Substitutions in an antibody Fv modeled against a Pseudomonas protegens zinc-ribbon domain-containing protein

Target sequence: MRSNIKAMKNMARARGGDCLSKEYVDSATKLQWQCSIGHTWYAIPHSITQGRWCPECSFLAKCRNEQKRRRYL

Starting Fv, with heavy (HC) and light (LC) chains each numbered sequentially: VH: EVQLLESGPGLVKPSQTLSLTCTVSGGSISSIGVRWSWIRQHPGKGLEWIGYIFYSGNTYYNPSLKSRVAMSVDTSKNQFSLTLSSVTAADTAVYYCARLGREGPGFDIWGQGTLVTVSS VL: DIQMTQSPSSLSASVGDRVTIACRASQSIYALLNWYQQKPGKAPKLLIYAASRLQSGVPSRFSGSGSGTDFTLTISSVRPEDFATYFCQQAFNVSFTFGQGTKVDIK

This is the structural model for those sequences.
């Protein structure tokens, strides 16, 4: 259990963020994650180990691209 | 587009301190969440991550180098820097600066690299 | 530290061949594995992230697979511009580590 929460915190640090939860249960029990710019969200560890990260940063990146494209209409 | 360029002396004497600077152009070093990184490549060998720094000054270093390495950022010059103390011939390598984006699972922008030779 | 071991160290291939490169991690890194291409005198270029996701601008003949400890980079039909050295890199933990590289040469 403790080694697994340490693994989750280390994995989050590789993405520039943190895992704010104190205990790991299993790969299907949501933890709280934080990205490098401070967004927080809940996701199961499996999503993170498959390479997903902050949904808000992903959404904002899409919005900026759409706005740049629209400026040239 | 963001570009990175390494600069610094190409020859350093043993026991001295290696100092390199990376200049960021086409974008701001003050990008929140971006991790500005140093990676080196030994002659004919693989790559070794040295560390990264956020524009706030927060750093993470490779444990094998932590006692000898320091990184800093100068936001007014749009630059970040590396020092590596007490160098030996084993520190001879091509040194790259690289960007690890805020969502980034990988190093998506690299400088051209600069060879640093440690020799008497 | 997580050790990344690539095999083979080098290989020769003809244009049009299917090329397969292996990377093994000393412990599970789940799907958090990146691949880079490096041509002589040039910086590495990110090809694949999260084991199987193509970086923007990378040709579809490149693909990646695997999870846990065993990973594969595949070039379905090798082209002249693909003769280079390929590196894997674990993105699971800081401190990031790279494989020793696989050189792909023209036969």
């Amino acid at each position: 259990m403790r080694s697994n929460i340490k693994a989750m915190k280390n994995m989050a640090r590789a993405r520039g963020g943190d895992c704010l939860s104190k205990e790991y249960v299993d790969s299907a029990t949501k933890l709280q994650w934080q990205c490098s710019i401070g967004h927080t969200w809940y996701a199961i560890p499996h999503s993170i180990t498959q390479g997903r990260w902050c949904p808000e940063c992903s959404f904002l990146a899409k919005c900026r691209n759409e706005q740049k494209r629209r400026r040239y209409l | 587009e963001v570009q990175l360029l390494e600069s610094g002396p190409g020859l350093v004497k043993p026991s001295q301190t290696l100092s390199l600077t990376c200049t960021v152009s086409g974008g701001s070093i003050s990008s929140i969440g971006v991790r500005w990184s140093w990676i080196r490549q030994h002659p004919g060998k693989g790559l070794e991550w040295i560390g990264y720094i956020f524009y706030s000054g927060n750093t993470y270093y490779n444990p094998s180098l932590k006692s000898r390495v320091a990184m800093s950022v100068d936001t007014s010059k749009n630059q970040f820097s590396l020092t590596l103390s007490s160098v030996t011939a084993a520190d001879t390598a091509v040194y790259y600066c690289a960007r690890l984006g805020r969502e980034g699972p990988g190093f998506d922008i690299w400088g051209q690299g600069t060879l640093v030779t440690v020799s008497s | 530290d997580i050790q990344m071991t690539q095999s083979p160290s080098s290989l020769s291939a003809s244009v049009g061949d299917r090329v397969t490169i292996a990377c093994r991690a000393s412990q599970s890194i789940y799907a958090l594995l990146n691949w880079y291409q490096q041509k002589p005198g040039k910086a590495p270029k990110l090809l694949i992230y999260a084991a199987s996701r193509l970086q923007s601008g990378v040709p579809s003949r490149f693909s990646g697979s695997g999870s846990g400890t065993d990973f594969t980079l595949t070039i379905s039909s090798v082209r002249p511009e693909d003769f280079a050295t390929y590196f894997c890199q674990q993105a699971f933990n800081v401190s990031f580590t790279f494989g020793q590289g696989t050189k792909v040469d023209i036969k």

All structures and effects described here were computed, not determined by experiment.

1. The first variant was HC I32->W + F54->H, where I32 in CDR-H1 had rested on target I37 and F54 in CDR-H2 on target G16. Under these substitutions, predicted affinity held steady, and the starting design remained the incumbent. W32 reached target L73 as well as I37, whereas H54 only grazed target S36, so a gain may have offset a loss.

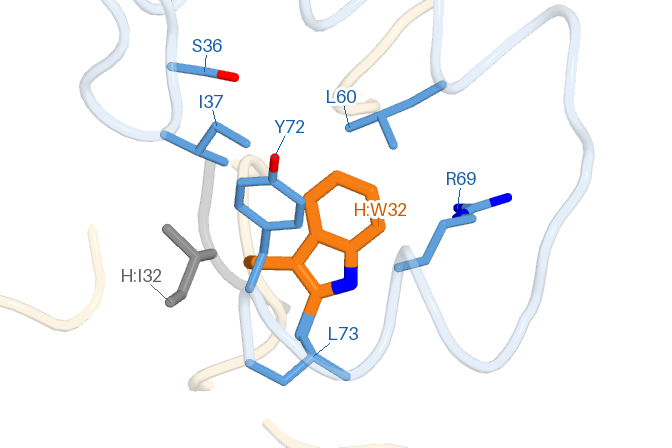
HC I32->W near target I37 and L73, with the old side chain gray, the new one orange and target residues blue. Only one of the repeated predictions is pictured each time, with dashes for its possible hydrogen bonds; only those that persist from model to model count as bonds in the text.

2. In HC G33->Q + Y60->F, the glycine had brushed target S36 and I37, and the tyrosine had lain against target R13. Modeling suggested that the binder retained its affinity, and neither substitution was kept. Q33 met target C57 while F60 made no lasting contact, possibly another even exchange.

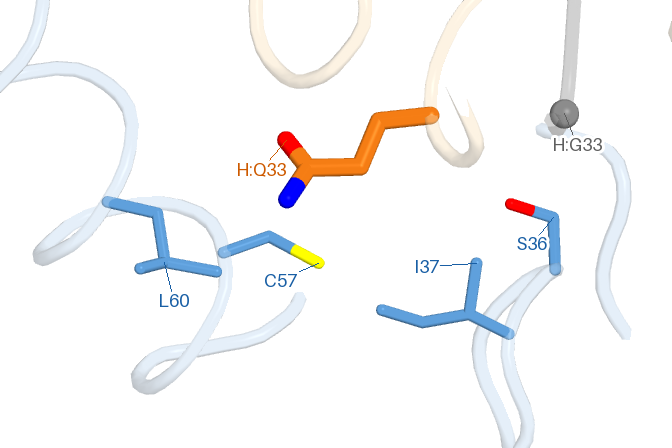
HC G33->Q with target S36, I37, C57 and L60.

3. LC L32->H altered a CDR-L1 leucine that touched target M11 and T49. By the model's reckoning, this variant bound as well as the incumbent, which stayed. The histidine hydrogen-bonded to the target T49 backbone, but the leucine's packing disappeared, as did the neighboring LC A31 bond to that residue. Polar contact apparently replaced nonpolar contact without net benefit.

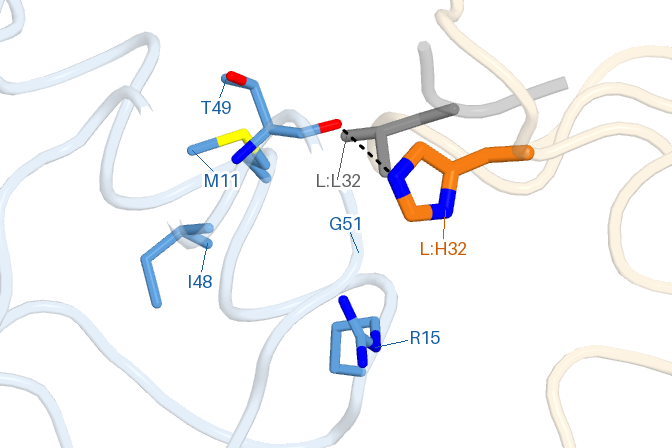
LC L32->H with target M11, R15 and T49.

4. HC R102->P replaced a CDR-H3 arginine lying against target I37 and C57. Under this substitution, computed affinity went up, and the variant became the incumbent. Proline kept only the I37 contact, so added packing was not the explanation. It may have stiffened the loop, or helped by removing a positive charge near an arginine-rich target.

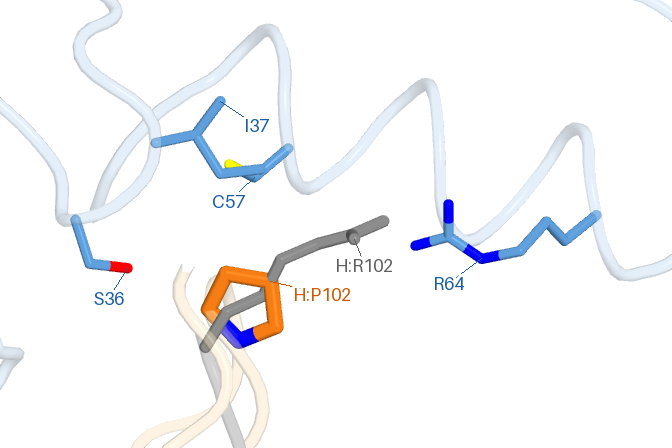
HC R102->P with target S36, I37, C57 and R64.

5. HC G33->Y added a ring where the incumbent's glycine formed a backbone hydrogen bond to target S36. Modeling suggested that the binder lost affinity, so glycine stayed. Tyrosine reached target C57, L60 and R64, but the S36 bond vanished, along with HC P102 and E103 contacts to target I37 and C57. The rigid ring probably crowded a site that had accommodated flexible glutamine.

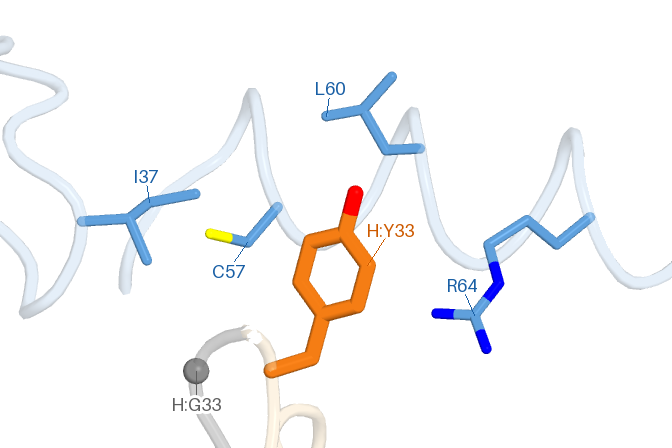
HC G33->Y with target C57, L60 and R64, the old binder laid onto the new pose.

6. HC G104->W changed a CDR-H3 glycine that only skimmed target R15. By the model's reckoning, the variant was a weaker binder than the incumbent and was dropped. Tryptophan found no stable partner on the target. The contacts offered little explanation, although the loop may depend on backbone angles that glycine adopts easily.

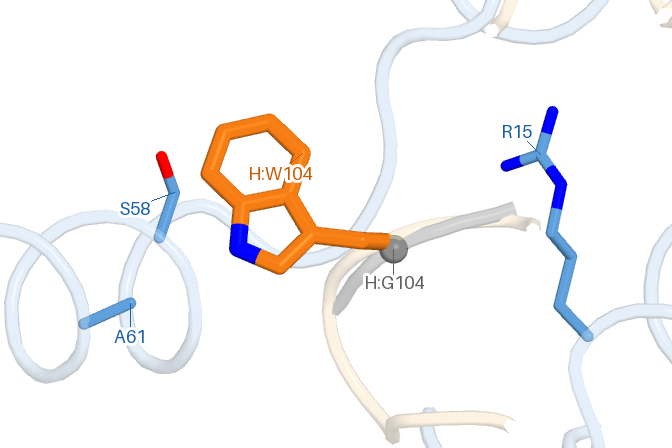
HC G104->W with target R15, S58 and A61.

7. LC L32->V shortened the side chain lying on target M11 and T49. Under this substitution, predicted affinity was about unchanged, and leucine was retained. Valine touched only T49, and the pose shifted: HC I32 gained target C57 and L60, while HC G33 and R35 lost hydrogen bonds to target S36 and R15. As with histidine, the M11 contact at this position seemed dispensable.

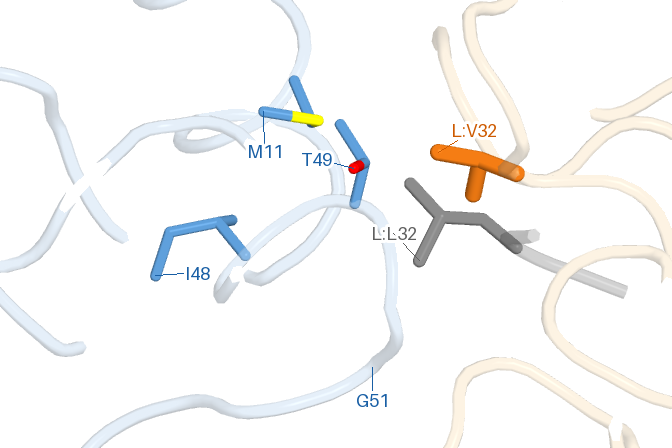
LC L32->V with target M11, I48 and T49.

8. The next variant was HC F54->L + E103->F + P105->V. F54 had grazed target G16 and S36, E103 had touched target C57 and bonded through its backbone to target R15, and P105 had rested on R15. Modeling suggested a loss of affinity, and the incumbent stood. F103 covered target C57, S58 and A61, and L54 still brushed G16, but both R15 interactions were gone. Their loss may have mattered, though no single substitution could be blamed.

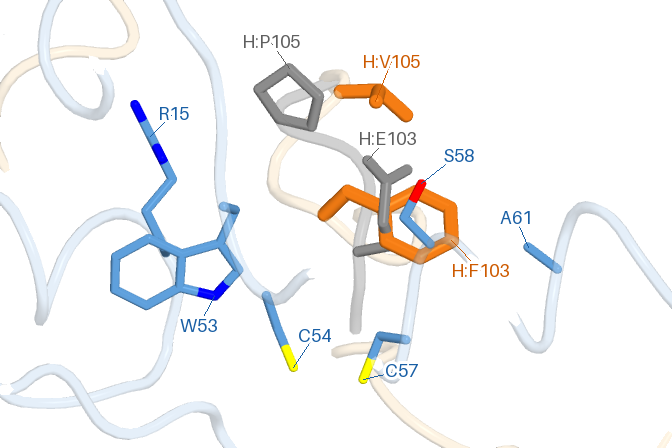
HC E103->F + P105->V with target R15, C57, S58 and A61.

9. LC F96->L removed a CDR-L3 ring seated against target A14. By the model's reckoning, this variant bound more weakly than the incumbent and was discarded. Leucine made no consistent contact, and the pose moved, breaking the HC G33 and R35 bonds to target S36 and R15. Because similar breaks had been tolerated in variant 7, the missing ring on A14 was the likelier cause.

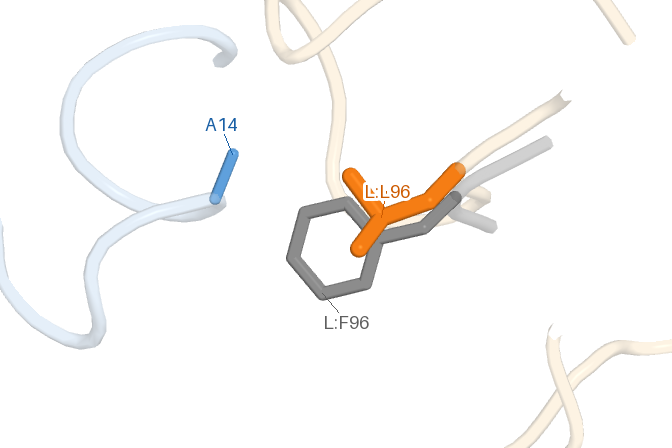
LC F96->L with target A14.

10. HC I32->R exchanged the isoleucine on target I37 for a longer, charged residue. Under this substitution, modeled affinity rose, and R32 joined P102 in the incumbent. Arginine still lay along I37 and also hydrogen-bonded to its backbone. Its aliphatic stem and polar tip probably suited this target loop by supplying a bond that neither isoleucine nor tryptophan had made.

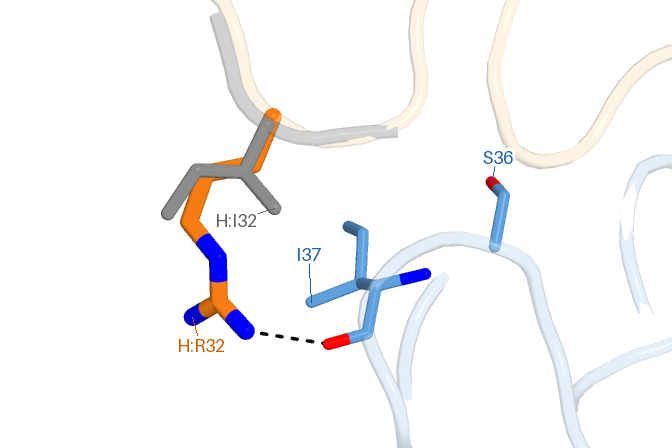
HC I32->R with target S36 and I37.

11. HC F54->Y added a hydroxyl to the ring that now rested on target S36. Modeling suggested that the binder retained its affinity, and phenylalanine stayed. Tyrosine preserved the packing and bonded to the target G16 backbone, a gain perhaps canceled by the cost of stripping water from the hydroxyl.

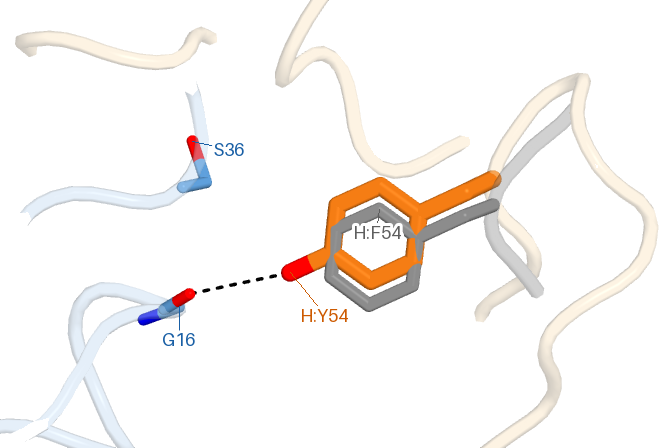
HC F54->Y with target G16 and S36.

12. In HC E103->L + LC F92->M, the glutamate had contacted target C57 and S58 and made a backbone bond to target R15, while the phenylalanine had touched target M11. By the model's reckoning, the variant bound more strongly than the incumbent, which it replaced. L103 kept those interactions and added target W53, and M92 reached target A7 alongside M11. Broader nonpolar packing plausibly helped, but the two contributions could not be separated.

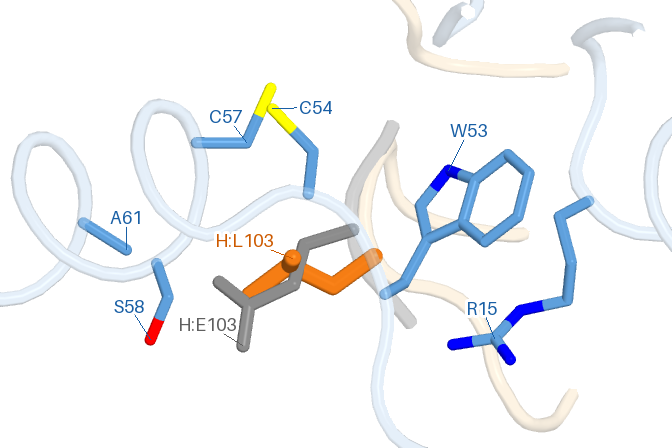
HC E103->L with target R15, W53, C57 and S58.

13. HC L103->F enlarged the leucine that lay on target W53, C57 and S58 and bonded through its backbone to target R15. Under this substitution, predicted affinity went down, so leucine was kept. The ring contacted target C57, L60, A61, R64 and Y72 but gave up W53, S58 and the R15 bond. That bond had also been lost in variant 8, suggesting that phenylalanine was too bulky to sit where leucine or glutamate did.

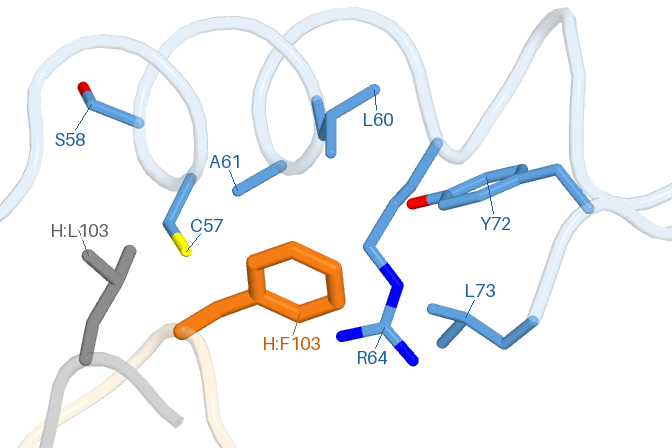
HC L103->F with target C57, L60, A61, R64 and Y72.

14. LC V94->P replaced a CDR-L3 valine resting on target R13 and A14. Modeling suggested a large loss of affinity, and the variant was set aside. The pose shifted, leaving proline without a steady contact and separating HC L103 from target W53. In this context, proline's restricted backbone may have misaligned the loop with the target helix.

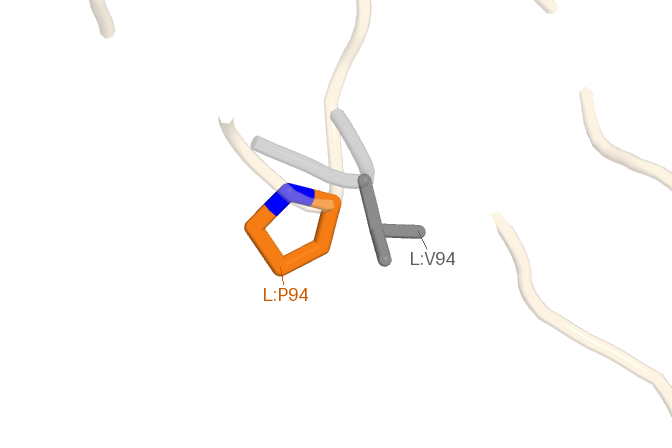
LC V94->P, with the old binder laid onto the new pose and no target residue close enough to draw.

15. LC A31->R + A91->S + V94->P altered three sites. A31 had touched target Q50 and shared a backbone bond with target T49, A91 had grazed target A14, and V94 had lain on target R13 and A14. By the model's reckoning, the variant was far weaker than the incumbent, which remained. Yet these contacts all persisted, and R31 added a hydrogen bond to Q50. Losses elsewhere, at target W53, M8 and A7, did not clearly explain so large a drop.

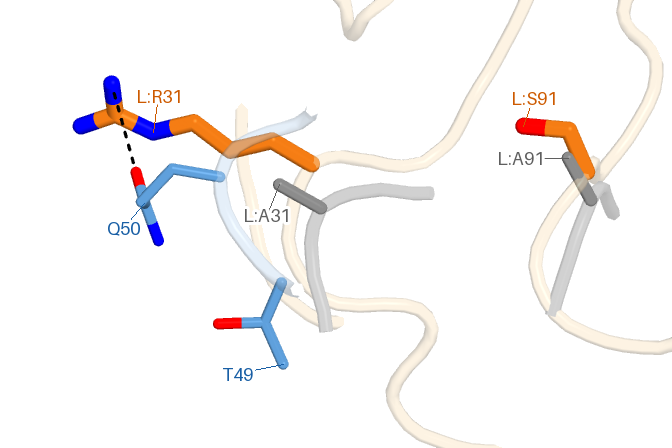
LC A31->R + A91->S with target T49 and Q50.

16. LC A31->R + V94->P again changed the alanine on target T49 and Q50 and the valine on target R13 and A14, this time leaving LC A91 intact. Under this pair, computed affinity fell sharply, and neither was adopted. No reliable pose emerged, so contacts could not be interpreted. P94 was the likely liability, having been harmful alone.

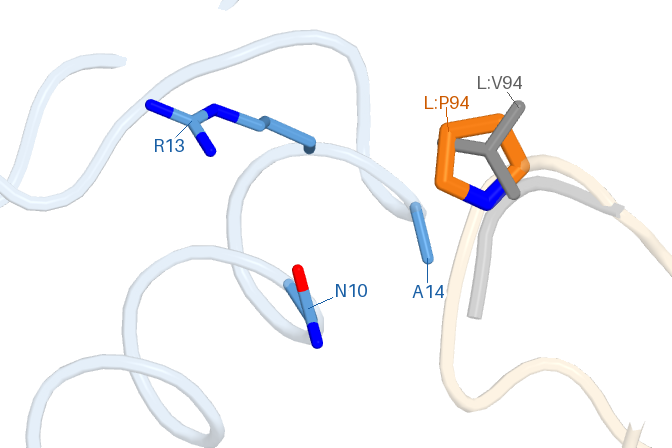
LC V94->P with target N10, R13 and A14, the variant laid onto the earlier design's pose.

17. In HC Y52->L + HC P102->A + LC V94->L, the tyrosine had brushed target R13 and G16, the proline had skimmed target R15, S36 and W53, and the valine had rested on target R13 and A14. Modeling suggested that the binder lost much of its affinity, and the incumbent stayed. The complex could not be placed with confidence, leaving the cause unresolved among the three substitutions.

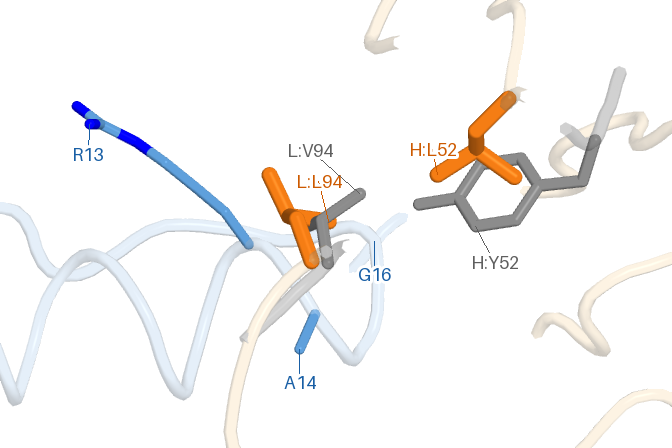
LC V94->L + HC Y52->L with target R13, A14 and G16.

18. HC V34->Y + LC A91->Y + LC V94->P changed a CDR-H1 valine with no stable target contact, the alanine grazing target A14, and the valine on target R13 and A14. By the model's reckoning, the variant was stronger than the incumbent and succeeded it. Y91 lay against target R15, P94 covered target N10, R13 and A14, and HC Y52 regained a bond to the R13 backbone; Y34 still made no steady contact. Tyrosine stacking on arginine may have secured a pose that suited proline, although an indirect effect of Y34 could not be excluded.

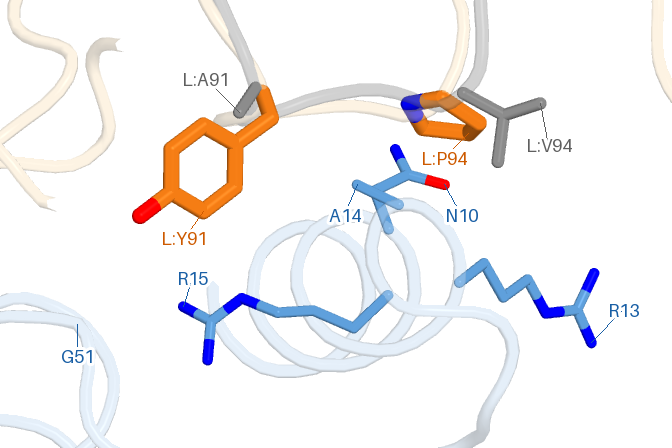
LC V94->P + A91->Y with target N10, R13, A14 and R15.

Variant 18 was the best design overall, with a confidently modeled interface and predicted binding far stronger than at the start. It carried HC I32->R + V34->Y + R102->P + E103->L and LC A91->Y + F92->M + V94->P.

Final sequence: VH: EVQLLESGPGLVKPSQTLSLTCTVSGGSISSRGYRWSWIRQHPGKGLEWIGYIFYSGNTYYNPSLKSRVAMSVDTSKNQFSLTLSSVTAADTAVYYCARLGPLGPGFDIWGQGTLVTVSS VL: DIQMTQSPSSLSASVGDRVTIACRASQSIYALLNWYQQKPGKAPKLLIYAASRLQSGVPSRFSGSGSGTDFTLTISSVRPEDFATYFCQQYMNPSFTFGQGTKVDIK

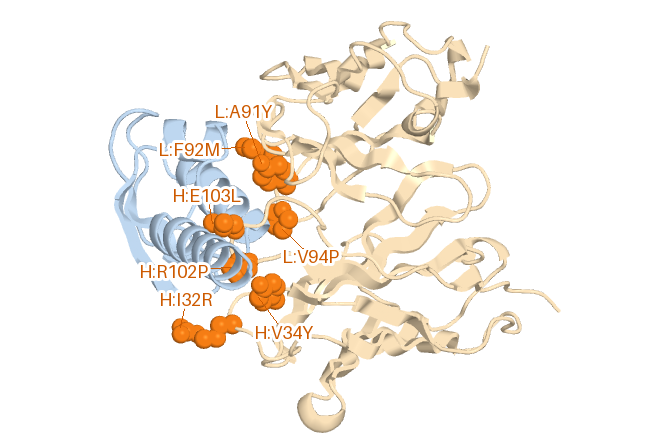
The final complex, with the target pale blue, the binder pale orange and side chains that differ from the start as orange spheres.

The predictions favored a binder that enclosed the target helix from N10 to R15, with aromatic rings at LC 96 on A14 and LC 91 on R15, and nonpolar residues at LC 92 and 94. HC R35 and Y52, both retained, hydrogen-bonded to that helix's backbone. At the target S36 and I37 loop, they favored HC R32 for packing and backbone bonding, with G33 and P102 alongside. Target C57 and S58 suited a medium-sized aliphatic residue at HC 103. LC 32, beside target T49, tolerated histidine or valine, and HC 54 accepted either phenylalanine or tyrosine.

The predictions disfavored large rings at HC 33, 103 and 104, even where they touched more of the target, and shrinking LC F96 to leucine. Proline at LC 94 was favored only together with LC Y91 and HC Y34, and was best avoided without them.